Reading a nanobody interface, one swap at a time

The target, a cupin domain-containing protein: MPEDNKDGVVMDRCVNAHEVELNPLPLLEHDILAGRPMAAAKILGECGGTEVGVWTLTTGAVRDVEADEVFVVLAGDATVRFQTGESIELAPGAVVRLHEGERTEWEVRSALRKVYVAVG

The starting binder, a nanobody (VHH) of 126 residues: EVQLVESGGGLVQPGGSLRLSCAASGRSISDLRTAWFRQAPGQEREFVAGIRPVSGSTLYADSVRGRFTNSRDNSKNTLYLQMNSLRAEDTAVYYCAASFLGRPGSIRSSIGYDYWGQGTLVTVSS

Co-folded model of the target and the binder:
Amino acid sequence: MPEDNKDGVVMDRCVNAHEVELNPLPLLEHDILAGRPMAAAKILGECGGTEVGVWTLTTGAVRDVEADEVFVVLAGDATVRFQTGESIELAPGAVVRLHEGERTEWEVRSALRKVYVAVG
Amino acid sequence: EVQLVESGGGLVQPGGSLRLSCAASGRSISDLRTAWFRQAPGQEREFVAGIRPVSGSTLYADSVRGRFTNSRDNSKNTLYLQMNSLRAEDTAVYYCAASFLGRPGSIRSSIGYDYWGQGTLVTVSS
């Protein structure tokens, strides 16, 4: 009878997030606002009910609806805009908090790569 | 294209059991984040159960914990929802939902899922 598995820490002890090979992550056509962006991602593991992974998005613009997460930008140059009118410029080293349900638009000028920790 | 088809709904008495199935095609369910939702007449769609992709652990809505069991069979590319001790308030159309792994999103939120089945009706009535 599976309810919760015992603590679901399932990840390698150490991974270089710059180098991990990512799998294509299909984008829905109606979410693409400009260009031909391509997404890719890899789930690295889970820790205490969170999902840890790496995510990339190439040059272009997309809309999205966000998870409850924190991410750190490893590479790239982008702007994320919130439906509230707020925007954040993304560059390596940026640490950003997103709240579940936030509607966003991402404008990527140089391929963006981030590590995320998302509450499931 | 991912497609999901639910089956197994029907009329059942309070205290009874049903097992719902969700057959997936177009992609292996091992590549998907999956969940069950339900919608009662006049209500918003609500989360029932979901499976974390890496650990395989399941999450349940409080209203169904201990009574429902969510599982999947990768060899049959099928999700299952075993519903025991059914109550009148479990009456709803039940949907399975999926999105690709690596799309960050709350397992509990319907807005995090890109693909939905057509639903299967469960009626719990004397």

Residues are numbered sequentially along each chain, not by an antibody scheme. All structures and binding verdicts here are computed, and none has been checked by experiment.

The site spans several target strands and loops, mixing acidic and hydrophobic side chains. In the binder's first recognition loop, CDR1, R33 forms a salt bridge with target E51. CDR2 lies against target I43 and E46. CDR3 reaches target L25, P26 and L28, along with D64, V65, E100 and Y116.

Each design makes one swap in the parent, meaning the best binder so far. The starting sequence holds that role until a design beats it.

1. Problem: Binder S55, in CDR2, makes a backbone hydrogen bond to target E46. Give me a call on S55N: keep, cut, or indifferent? Solution: Cut; predicted binding worsens. The variant has no reliable placement, so its contacts are unknown. Asparagine is larger and has different backbone preferences, which may disturb the turn that presents this bond.

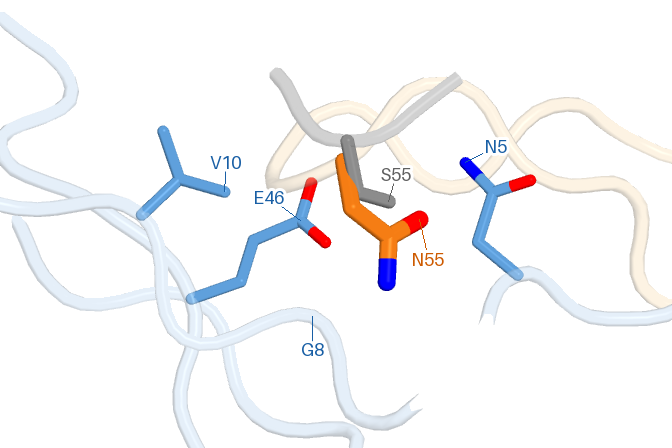
S55N laid onto the parent's pose near target N5 and E46, with the old side chain gray, the new one orange and target residues blue. The close-ups each come from a single predicted structure, whose polar contacts are dashed; the text follows the consensus of the predictions, so the two can differ.

2. Problem: Binder P104, in CDR3, rests against target Y116. Does P104M do anything to binding at all? Solution: Yes, it is predicted to weaken it, and the binder's position becomes uncertain. Proline both stiffens a loop and fits well against aromatic rings, and flexible methionine probably cannot do both jobs.

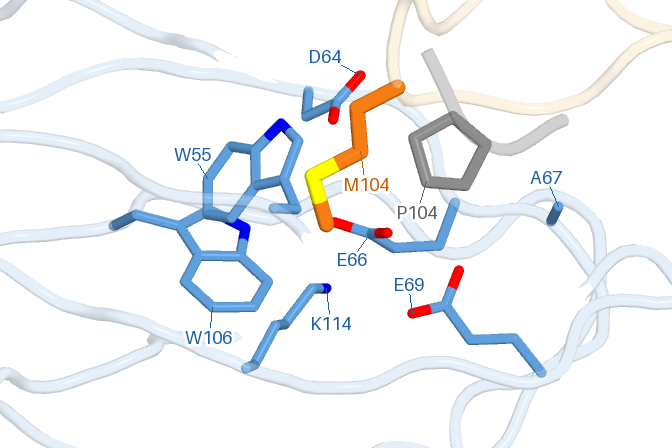
P104M, with target W55, D64, E66 and E69.

3. Problem: Binder S106, in CDR3, only grazes target A67, E100, V119 and G120. What happens to binding when the binder carries S106K? Solution: Predicted binding deteriorates, and no trustworthy pose emerges. A positive charge near target E100 looks attractive, but lysine may be too long for this space.

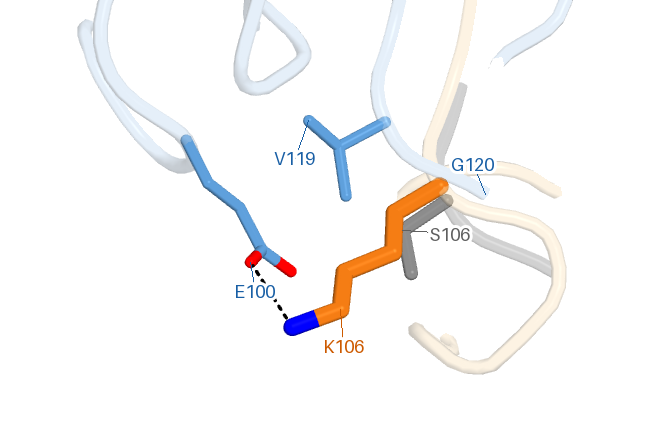
S106K, with target E100, V119 and G120.

4. Problem: Binder P53, in CDR2, sits against target I43. If P53F were made, would binding suffer? Solution: Yes, modelled binding suffers, with no clear docking arrangement. Phenylalanine is a reasonable partner for isoleucine in general, but here it may crowd the contact or relax a bend that proline holds.

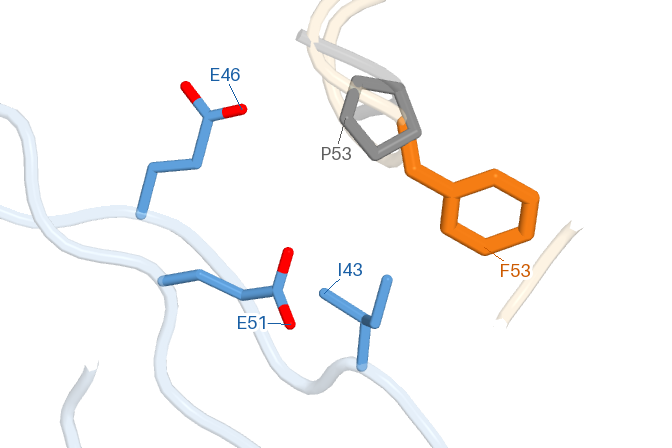
P53F, with target I43, E46 and E51.

5. Problem: Binder F100, in CDR3, lies against target P26. What is your call on F100M: keep, cut, or indifferent? Solution: Cut; binding is expected to worsen, and the new contacts cannot be read reliably. Methionine remains hydrophobic, so the loss suggests that a flat ring matters against this proline.

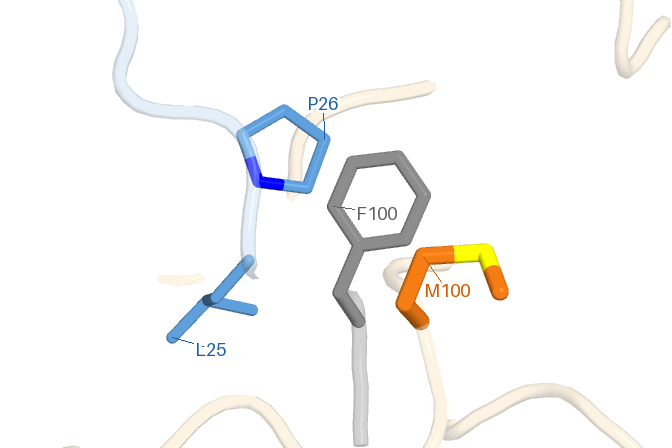
F100M, with target L25 and P26.

6. Problem: Take the same contact, binder F100 on target P26. Does F100I change binding at all? Solution: Yes, it greatly weakens predicted binding and leaves the pose unresolved. Isoleucine is shorter and branches near the backbone, so it may fail to reach the surface that the ring covers.

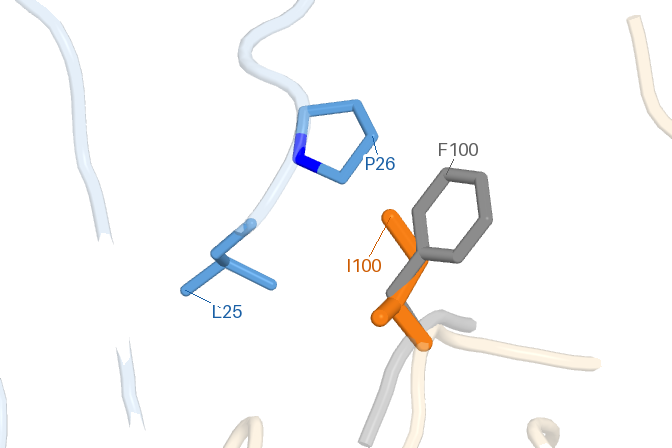
F100I laid onto the parent's pose, with target L25 and P26.

7. Problem: The parent still sets F100 against target P26. What happens to binding with F100H? Solution: Computed binding deteriorates sharply, with no dependable placement. Histidine has a ring, but a smaller, more polar one. Together, the three swaps suggest that this position needs both aromatic shape and hydrophobicity.

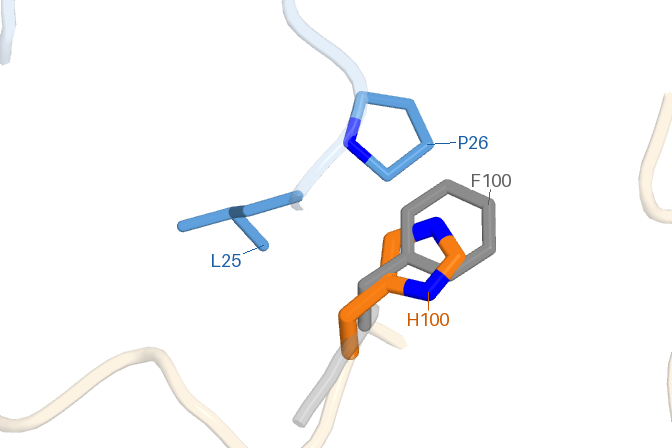
F100H laid onto the parent's pose, with target L25 and P26.

8. Problem: Binder G102, in CDR3, brushes target L25, A41, I43, W55 and Y116. If G102N were made, would binding suffer? Solution: Yes, predicted binding suffers badly, and the binder finds no convincing position. Glycine's light contacts may mean that there is little room for a side chain among these largely hydrophobic neighbours.

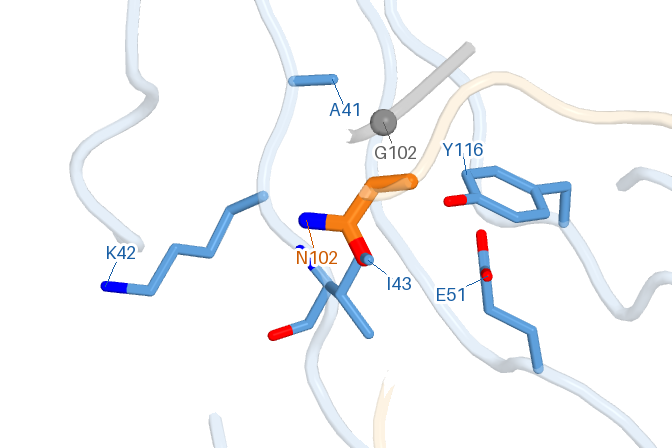
G102N laid onto the parent's pose, with target A41, I43 and Y116.

9. Problem: Binder R103, in CDR3, leans on target L25 and forms a salt bridge with target D64. Give me a call on R103I: keep, cut, or indifferent? Solution: Cut; modelled binding is far worse, and the pose is uncertain. Isoleucine could offer hydrophobic contact but cannot pair with an acid, a likely reason for the loss.

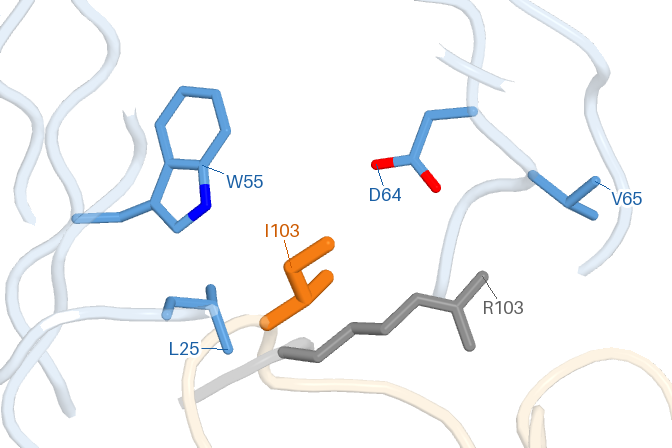
R103I laid onto the parent's pose, with target L25, W55, D64 and V65.

10. Problem: Binder S57, in CDR2, has no consistent contact with the target. Does S57N do anything to binding? Solution: Not really; it is predicted to be neutral, so the parent keeps serine. The asparagine makes a hydrogen bond to the backbone of target N5. That bond may simply replace one with water, for little net gain.

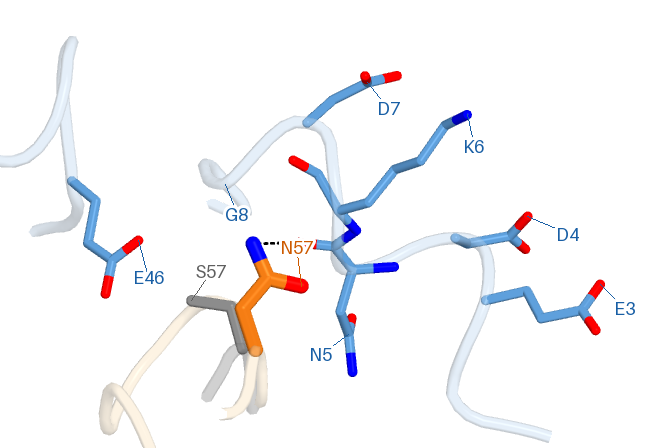
S57N, with target E3 through G8 and E46.

11. Problem: Binder G102 lies in light contact with target L25, A41, I43, W55 and Y116. What happens to binding when the binder carries G102R? Solution: Predicted binding falls steeply, without a credible pose. Neutral asparagine and charged arginine both do badly here, which points to limited space or a backbone shape that needs glycine.

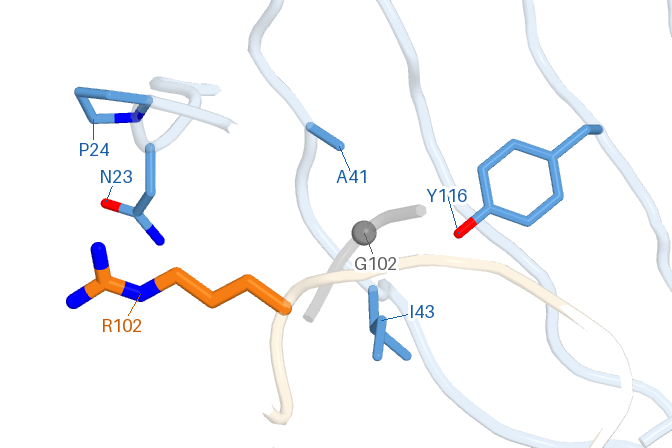
G102R, with target A41, I43 and Y116.

12. Problem: Binder R103 pairs with target D64 and rests on target L25. If R103S were made, would binding suffer? Solution: Yes, computed binding suffers heavily, and no new contacts can be assigned. Serine supplies neither reach nor charge. With hydrophobic and small polar replacements both costly, the salt bridge is probably important.

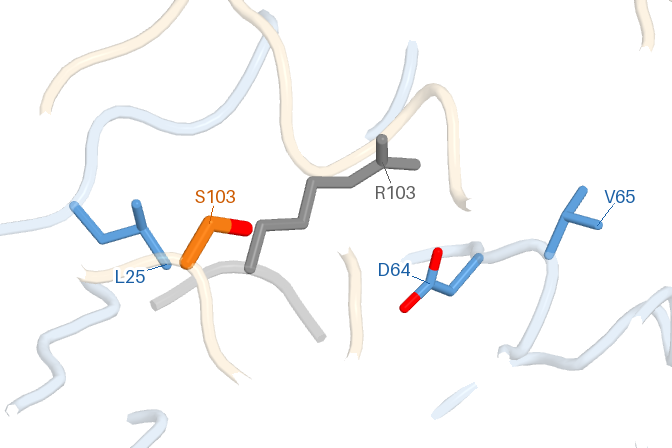
R103S, with target L25, D64 and V65.

13. Problem: Binder S106 skims target A67, E100, V119 and G120. Your call on S106N: keep, cut, or indifferent? Solution: Keep; predicted binding improves, and this design becomes the parent. Binder N106 forms a backbone-to-backbone hydrogen bond with target V119, while binder I111 loses its packing against target V65. Because the bond uses main-chain atoms, asparagine may help by adjusting the loop's shape, fitting where the longer lysine does not.

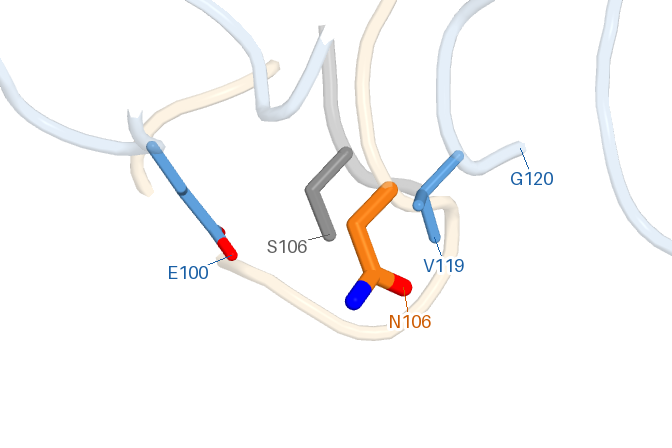
S106N, with target E100, V119 and G120.

14. Problem: In the parent carrying N106, the neighbouring G105 makes faint contact with target A67, V119 and G120. Does G105M affect binding at all? Solution: Not really; modelled binding stays about level, and glycine is retained. Methionine only grazes the same residues. Elsewhere, binder V54 gains packing against target M11, and binder P104 against target E69. The contacts do not explain why these additions bring no benefit.

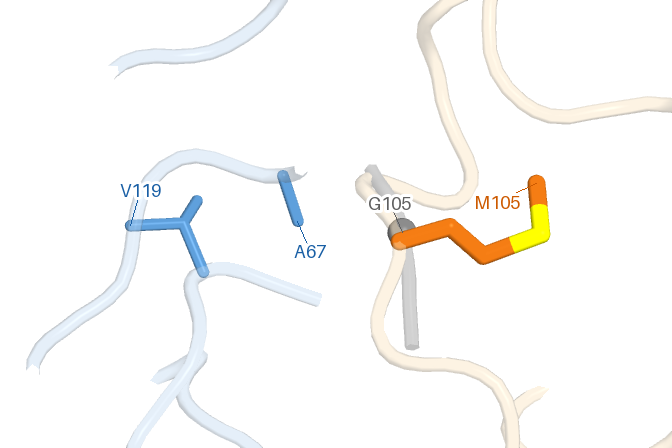
G105M, with target A67 and V119.

15. Problem: Binder L101, in CDR3, lightly touches target L25 and I43. What happens to binding with L101H? Solution: Binding is expected to deteriorate. Histidine still brushes target L25 but loses I43. Binder R103 and I111 regain packing against target L25 and V65, respectively, yet that does not compensate. A polar ring probably suits this hydrophobic patch less well than leucine.

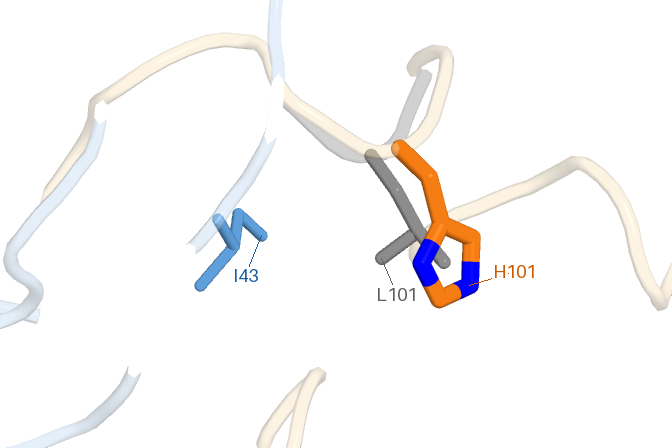
L101H, with target I43.

16. Problem: Binder R33, in CDR1, forms a salt bridge with target E51. If R33H were made, would binding suffer? Solution: Yes, predicted binding suffers severely, and the binder cannot be placed with confidence. Histidine is shorter and mostly uncharged at neutral pH, so it is unlikely to preserve the bridge.

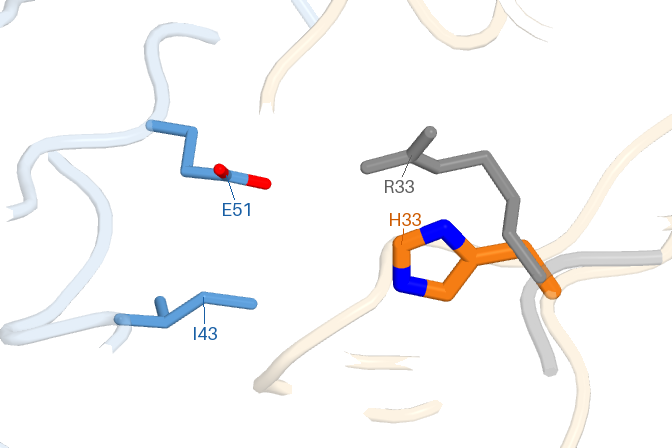
R33H, with target I43 and E51.

17. Problem: Binder G112, in CDR3, makes no lasting contact with the target. Give me a call on G112F: keep, cut, or indifferent? Solution: Keep; predicted binding improves greatly, making this the new parent. The ring settles against target V65, E66, A67 and E100, although binder S109 loses its hydrogen bond to target E100. Phenylalanine probably fills unused space, burying enough surface to outweigh that bond. Even glutamates can contribute to such packing through the carbon portions of their side chains.

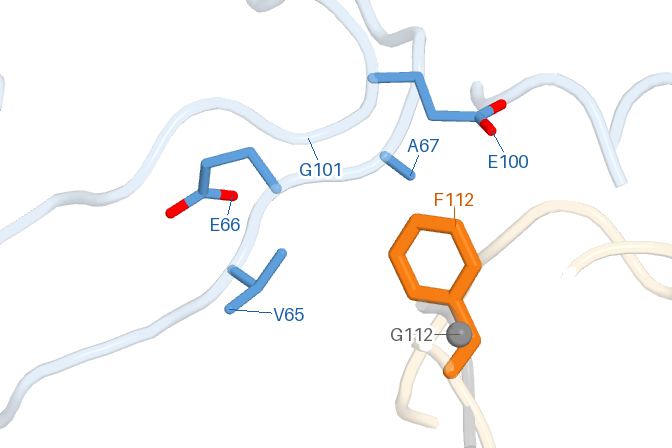
G112F, with target V65, E66, A67 and E100.

The best design overall carries S106N and G112F: EVQLVESGGGLVQPGGSLRLSCAASGRSISDLRTAWFRQAPGQEREFVAGIRPVSGSTLYADSVRGRFTNSRDNSKNTLYLQMNSLRAEDTAVYYCAASFLGRPGNIRSSIFYDYWGQGTLVTVSS

Its predicted binding is far better than that of the starting nanobody, though confidence in the modelled interface is only moderate. In this complex, binder N106 packs against and hydrogen-bonds to target E100, so its earlier bond to target V119 should not be treated as a fixed feature.

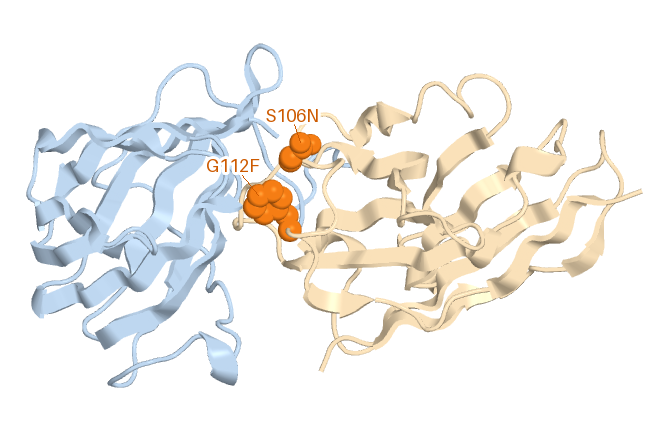
The whole final complex, with the target pale blue, the binder pale orange and the side chains from S106N and G112F as orange spheres.

What does this target want from a binder? The predictions favor long, positive side chains at binder R33 and R103, facing target E51 and D64. They favor hydrophobic aromatic rings at binder F100, against target P26, and at binder F112, against target V65, E66, A67 and E100. Binder L101 suits the hydrophobic surface at target I43, and a compact amide is the best of the options tried at binder position 106.

Around these contacts, the predictions favor preserving the binder's small or rigid loop residues: P53 against target I43, S55 near target E46, P104 against target Y116, and glycine at position 102. They argue against removing either salt bridge, replacing those prolines with larger residues, adding bulk at binder position 102, or putting lysine at 106 just because an acid is nearby. Histidine is a poor substitute for the binder's hydrophobic residues at 100 and 101, while the larger side chains tried at 57 and 105 bring no clear predicted gain.